The target is deoxyribose-phosphate aldolase/phospho-2-dehydro-3-deoxyheptonate aldolase from Actinosynnema.

Target sequence (possibly one domain of the protein): MTPFRTFARQLRIRRMHQHGGPRLLLVPLEQPAAGCGSLARTVAEVIDGGADAVVLHKGLLRHVHPESFTSASLVVNLSASTKHAPDSTHLVAHVEEAVRLGADAVCVSVDFGSDGENRQIADLATVAEECDRWNVPLLASVHPRGPEQGSPELLARAAGLAVDLGADLVELPPVADHAAQADVIAGCAIPVLIAVTHHRVDAETVAEARRALAAGSGGITAGQAVADSGDPAALARVLANVVHADAPRGIPSARSRPHGV

Starting binder, a nanobody numbered sequentially along the chain: QVQLVESGGGLVQAGGSLRLSCAASGFTVSASTMRWYRQAPGKEREWVAAIDSGDGYTYYADSVKGRFTISRDNAKNTVYLQMNSLKPEDTAVYYCNVILFSRLLLKENYWGQGTQVTVSA

This is the structural model for those sequences.
Amino acid sequence: MTPFRTFARQLRIRRMHQHGGPRLLLVPLEQPAAGCGSLARTVAEVIDGGADAVVLHKGLLRHVHPESFTSASLVVNLSASTKHAPDSTHLVAHVEEAVRLGADAVCVSVDFGSDGENRQIADLATVAEECDRWNVPLLASVHPRGPEQGSPELLARAAGLAVDLGADLVELPPVADHAAQADVIAGCAIPVLIAVTHHRVDAETVAEARRALAAGSGGITAGQAVADSGDPAALARVLANVVHADAPRGIPSARSRPHGV
Amino acid sequence: QVQLVESGGGLVQAGGSLRLSCAASGFTVSASTMRWYRQAPGKEREWVAAIDSGDGYTYYADSVKGRFTISRDNAKNTVYLQMNSLKPEDTAVYYCNVILFSRLLLKENYWGQGTQVTVSA
């Protein structure tokens, strides 16, 4: 079930895969843990560690170095909520605007199971149409809410909707039951990225990433876990090594493509 | 062409053992997450075991943990499922599975033809 993609959309997608294999590590840094003062360094460090992309809100671009993004893609998150209403996500940017700011891809969040779900699904559909017009890859980020937020059935429905609307990737939270996680991922026609949770011990974050990949994910996202780590660069490197284990890593070559499929 | 070919199934008495093989071609087993599933008559296919790419960490469904072992031989590009202490409830067609990704964000789910395991009381 491969959607037609234009030259530009294919090129943007290929550029995300700078580390030899098809699996992706994305690092959301939309909520800087130490404020904006260290954001440029954290972005540079996670990219040096092997992150394929960093996710930022448009306003944070003033606090990072464009040079860092010669080795990784910029994903602009078009969605935000306030701390007053954290599960009431709204669009705060447009695809065309994000492209002009240098985005390689865009991300939209949907709070499934929230009171605002229907409006947020309509927002995702609007962004998906704009991504088709601007030939920009789309990541749909699923935020489960309410009494069904742990439900594999909710996640499967949300992932199916992201597919129907033309997303290139969907981000899901982990499912504690490994067999259920594997079933949700297998039932989704596009690659699933599992959003690893924040753990007090980095080894638990890595173990969760390994389980997600073993369940069939196409990669992981690791935002808060990396941002709050005592050593974000080191954690990013370990996660990148795990995610990119389907590609050779000992021979430096920007043009090497070990993936034969 | 990606291909998965299972073998090693058969009839065995409860308490016995079998070793299933999945010979893979068209991709590298050690660079992929390989999985075993099974399907009993009238039931949905269920996940049994997985072995991760790279370091080869293994994962098992609760119903088989301690009895089944997944492994691979990278030189032969083959994955195995060692099934010990077999029970009649393990009777099913066993399938080898891989999900492959491309650098165009294409996802393809491949299954073998399956091999029958029958465990008699």

The structures and binding effects described here are all computed predictions; none has been measured.

The first step takes two mutations in CDR3 of the starting design, our first reference: S to N at position 102 and L to F at position 104. S102 only grazes the target, near H17, P22 and H259. L104 does more: its backbone hydrogen-bonds to the target's R5, and its side chain lies against Q10 and R14. The double mutant is expected to be a weaker binder, so the reference stays. F104 keeps the backbone bond to R5 and adds one to Q10, but loses its packing against R14. The whole pose shifts, and the binder's A31 and S53 lose their contacts with D246 and R23. One plausible reading is that the bulky ring does not fit where leucine did, though N102 changes at the same time.

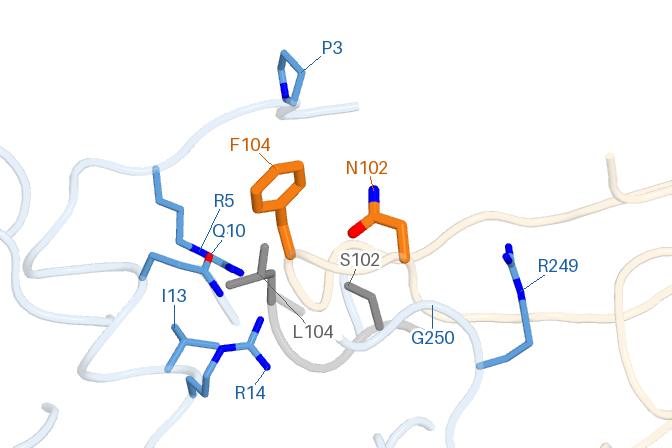
The mutations L104F and S102N, with the old side chains in gray, the new ones in orange and target residues including R5, Q10 and R14 in blue. These views use one predicted model apiece and draw its polar contacts as dashes; a bond that most other predictions lack is treated as absent in the text.

The next step pairs F to G at position 27, in CDR1, with D to R at position 52, in CDR2. F27 has no lasting contact with the target. D52 sits close to the target's R23, R210, L213 and A214 without a firm interaction. The calculation disfavors this pair, and the reference is unchanged. R52 does find partners: a salt bridge with D246, a side-chain hydrogen bond to the backbone of V242, and packing on L213. Meanwhile the binder's R35 loses its bond to the backbone of A215, and S53 its bond to R23. A likely cost is charge, since an acidic residue near two target arginines has become a basic one.

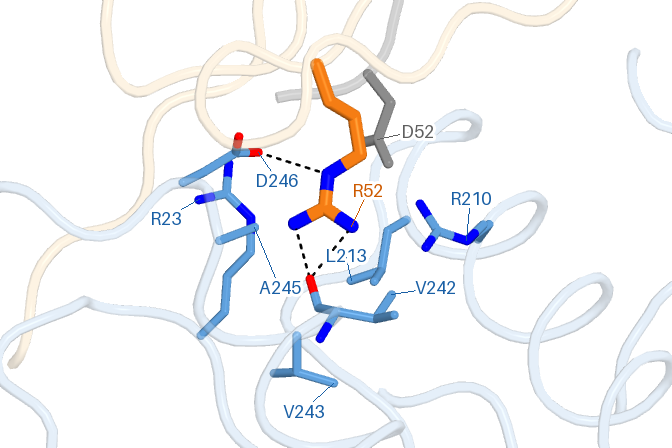
The mutation D52R, shown with target residues R23, R210, L213, V242 and D246.

Position 52 returns in the following step, now D to S, together with T to L at position 33 in CDR1. In the reference, the side chain of T33 hydrogen-bonds to the backbone of the target's L213 and rests on A214. Together the two mutations are expected to hurt badly, and the reference stands. L33 still rests on A214 but cannot make the hydrogen bond, while S52 has no lasting contact. The loss of negative charge near R23 and R210 may contribute, but the pair cannot be separated.

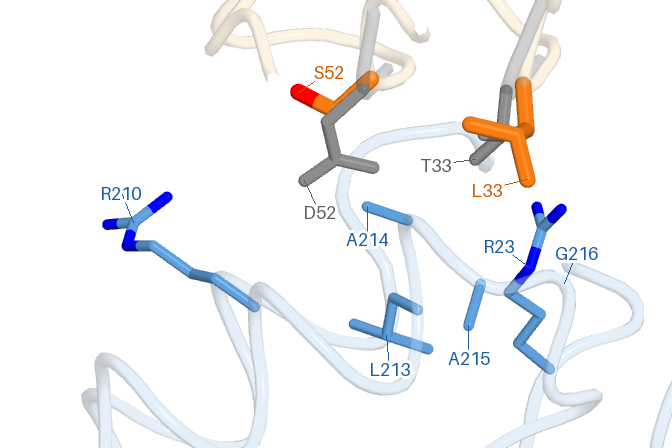
The mutations T33L and D52S, shown with target residues R23, R210, L213 and A214.

Now consider two conservative-looking mutations in CDR3, L to I at position 104 and L to V at position 105. L104 has the contacts already described. L105 is buried among the target's I13, H17, D168 and L169. The variant is computed to be far less favorable than the reference, which is kept. The model cannot place it reliably, so there are no new contacts to interpret. Since both replacements are still hydrophobic, the result suggests that side-chain size and shape matter here, not just greasiness.

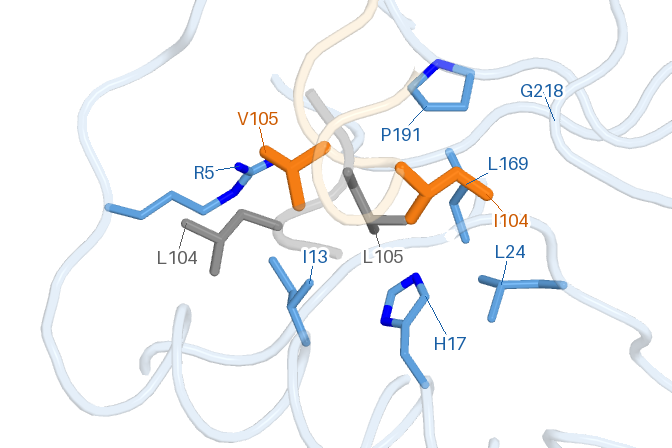
The mutations L104I and L105V, laid onto the earlier design's pose, with target residues including R5, I13, H17 and L169.

The next step trims two small contributors: A to G at position 31 in CDR1 and L to V at position 100 in CDR3. A31 leans on the target's D246, and L100 has no steady contact. The calculation sees essentially no difference, and the reference is retained. G31 merely brushes A245 and D246, and V100 remains uninvolved. Neither side chain had much contact to lose, which probably explains the flat result.

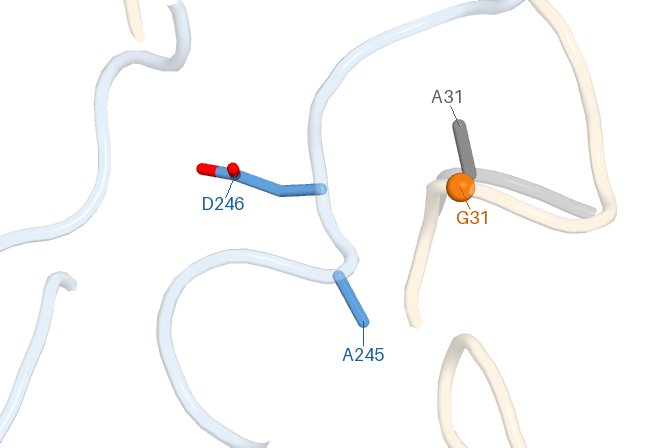
The mutation A31G, shown with target residues A245 and D246.

Back in CDR3, F becomes H at position 101 and R becomes P at position 103. F101 packs against the target's P22, P191, S217 and G218. R103 packs on H17, G21 and P22, and its backbone hydrogen-bonds to H17. This pair is expected to be a stronger binder and becomes the new reference. H101 keeps all of the phenylalanine's packing, and its side chain adds hydrogen bonds to the backbone of G216, S217 and G218. P103 keeps the backbone bond and the H17 contact but gives up G21 and P22. An aromatic ring that is also polar plausibly suits this glycine-containing loop, although the share owed to P103 is unknown.

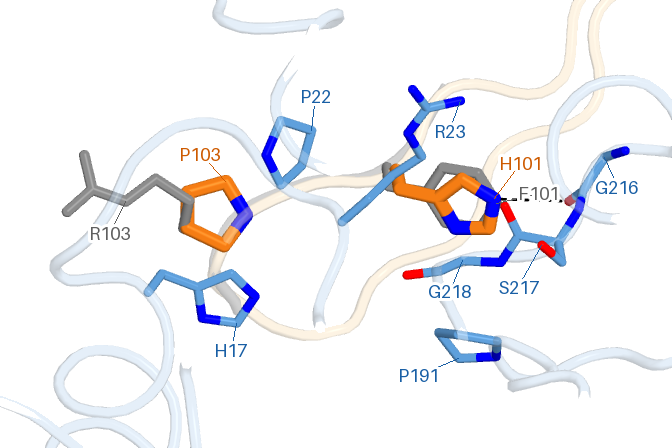
The mutations F101H and R103P, shown with target residues H17, P22, P191, G216, S217 and G218.

Position 103 changes again, P to Q, alongside L to E at position 106. P103 holds H17 as just described, and L106 packs on the target's T2 and P3. The new pair is favored by the calculation and replaces the reference. Q103 keeps the backbone bond to H17, packs on H17 and G21, and gains a side-chain hydrogen bond to the backbone of G20. E106 touches T2 only. Nearby, L105 picks up P191, while H101 loses its packing on S217 and its bond to G218. Glutamine's polar side chain may account for part of the gain, but E106 arrives with it.

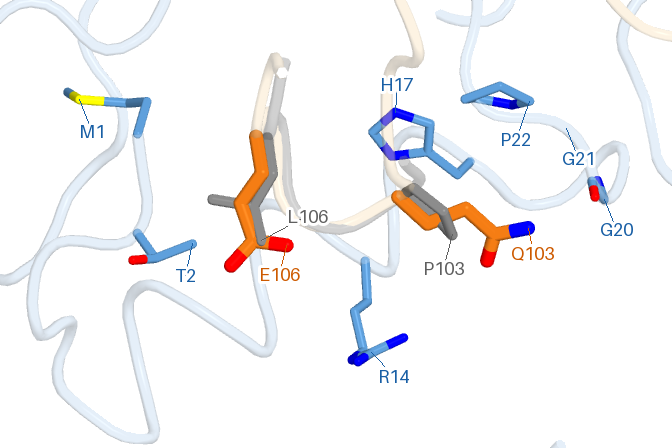
The mutations P103Q and L106E, shown with target residues including T2, H17, G20 and G21.

The next two mutations are Y to K at position 59, in CDR2, and H to E at position 101. Y59 spreads over the target's H178, R211 and A214, while H101 packs on P22, P191 and G218. The combination is expected to hurt, so the reference holds. K59 keeps only H178, and E101 loses G218. Lysine lacks the aromatic surface of tyrosine and brings positive charge near R211, a reasonable explanation for some of the loss.

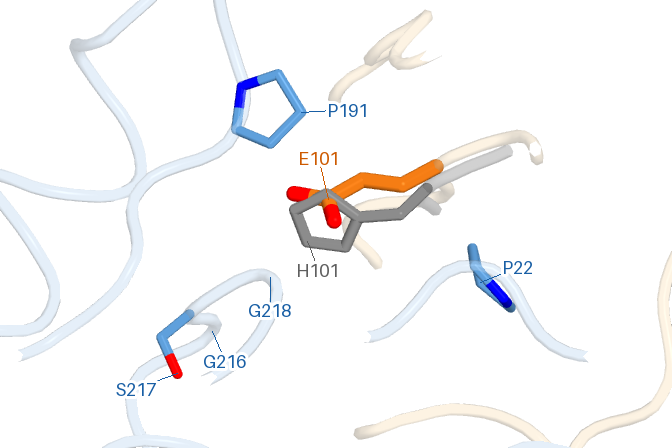
The mutation H101E, shown with target residues P22, P191, G216, S217 and G218.

Positions 33 and 52 are then revisited together, with T to W and D to Q. T33 still bonds to the backbone of L213 and rests on A214. D52 now forms a salt bridge with the target's R23. This variant is computed to be much less favorable, and the reference does not move. W33 covers R210, L213 and A214, and Q52 hydrogen-bonds to R210, yet R35 loses its bond to A215. Extra contact does not rescue the design. Glutamine is uncharged and cannot replace the salt bridge, which may be part of the problem.

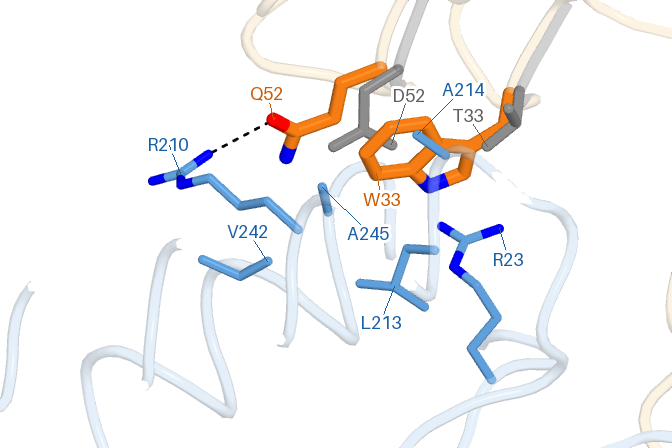
The mutations T33W and D52Q, shown with target residues R23, R210, L213 and A214.

A single mutation follows: Y to F at position 57 in CDR2, which removes one hydroxyl from a ring packed on the target's R210. The predicted effect is negligible, and the reference remains. F57 packs on R210 just as before. The ring appears to do the work here, with the hydroxyl adding little.

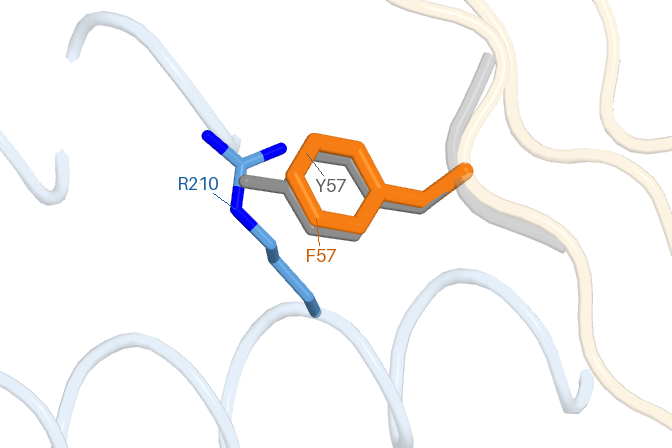
The mutation Y57F, shown with target residue R210.

Position 33 now changes alone, T to P. At stake are the side-chain hydrogen bond to the backbone of L213 and the packing on A214. The mutation is expected to help, and the design becomes the reference. P33 loses the hydrogen bond but packs on both L213 and A214. Around it, the backbone of A31 gains a hydrogen bond to R23, and the side chain of R35 switches from the backbone of A215 to that of A214. S53 loses R23, and E106 loses T2. Because nothing else is mutated, the gain belongs to this position. A compact, nonpolar side chain probably suits this small hydrophobic patch.

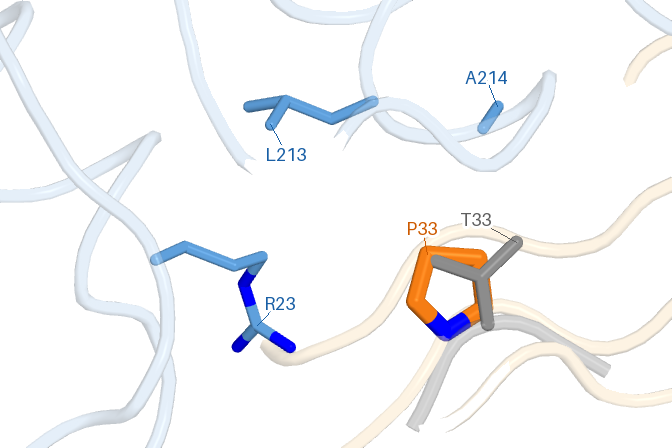
The mutation T33P, shown with target residues R23, L213 and A214.

The next step enlarges two side chains at the rim: A to R at position 31 and S to N at position 53 in CDR2. A31 holds R23 through its backbone, and S53 lightly touches R23 and A245. The outcome is a predicted tie, so the reference is kept. R31 retains the backbone bond and packs on D246, while N53 makes only glancing contact with R23, V242, A245 and D246. The added contact seems too loose to count for much.

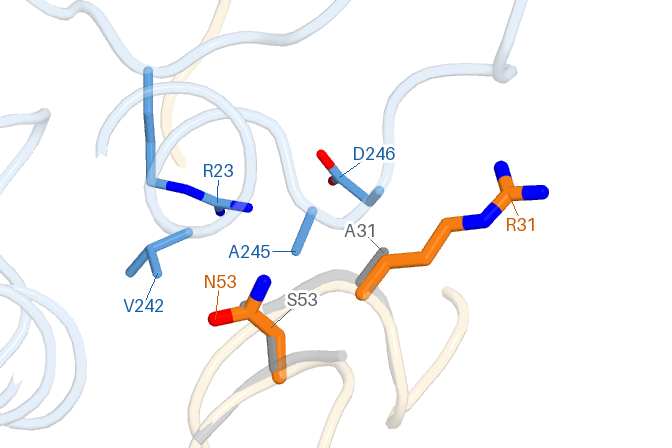
The mutations A31R and S53N, shown with target residues R23, V242, A245 and D246.

Position 31 is tried once more, by itself, as A to S. Again the contact in question is the backbone bond to R23. The calculation finds no meaningful change, and the reference stays. S31 keeps that bond, and E106 touches T2 again. A bond made by the backbone can survive a change of side chain, which fits the indifference seen here.

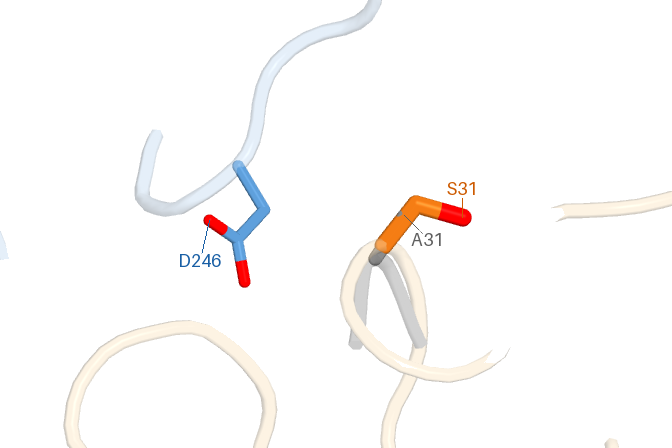
The mutation A31S, shown with target residue D246.

Then come R to S at position 35 in CDR1 and L to P at position 105. R35 reaches the backbone of the target's A214 with its side chain, and L105 packs among I13, H17, D168, L169 and P191. The pair is expected to be a much weaker binder, and the reference is unchanged. S35 has no steady contact, and P105 touches only R5 and I13. The backbone bonds from Q103 to H17 and from L104 to R5 also vanish. Serine is probably too short to replace arginine's reach, and proline fills less of the pocket than leucine.

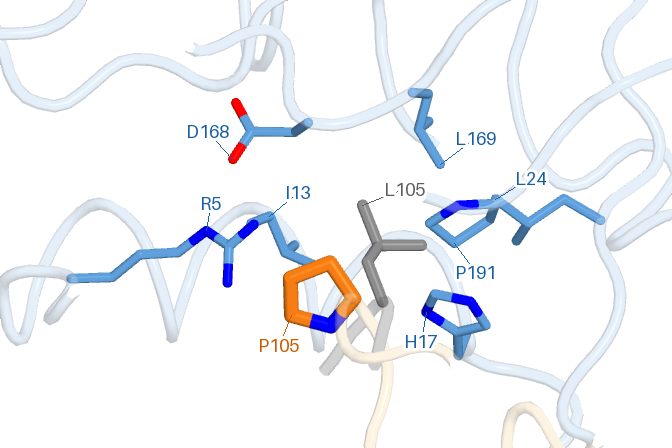
The mutation L105P, shown with target residues including R5, I13, H17, D168, L169 and P191.

The best design is therefore the one that introduced P33. It also carries H101, Q103 and E106, and it is expected to be a far stronger binder than the starting design.

Final binder sequence: QVQLVESGGGLVQAGGSLRLSCAASGFTVSASPMRWYRQAPGKEREWVAAIDSGDGYTYYADSVKGRFTISRDNAKNTVYLQMNSLKPEDTAVYYCNVILHSQLLEKENYWGQGTQVTVSA

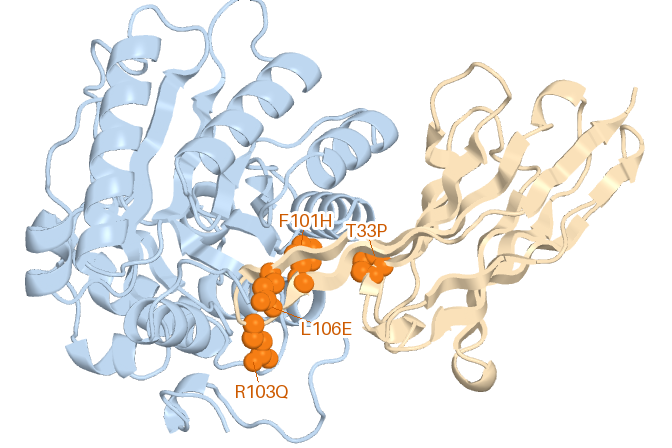
The whole final complex, with the target in pale blue, the binder in pale orange and the side chains that differ from the start as orange spheres.

What does this target want from a binder? Chiefly, the predictions favor a well-fitted CDR3. Leucine at 105 fills the pocket around I13, H17, L169 and P191, and leucine at 104 sits beside R5 and Q10; every replacement tried at either position came out worse, though always with a partner mutation. Position 101 appears to want a polar aromatic such as histidine, near P191 and G218, rather than an acid. Position 103 does well with glutamine, which can bond with the target's H17 and G20.

The arginines R23 and R210 call for negative charge. D52 lost out to R, S and Q alike, again always in pairs, and in the final model both D52 and D55 form salt bridges with R210. Position 33 favors compact proline against L213 and A214. An aromatic ring at 57 covers R210 with or without its hydroxyl, and Y59 is best left in place beside R211. R35 is also worth keeping, though it was tested only alongside L105P. K107 bonds to the backbone of I185 and C188 in the final model but was never varied. Position 31 tolerates G, S and R, so little is to be gained there. Above all, avoid reshaping the leucines at 104 and 105 or removing the acid at 52.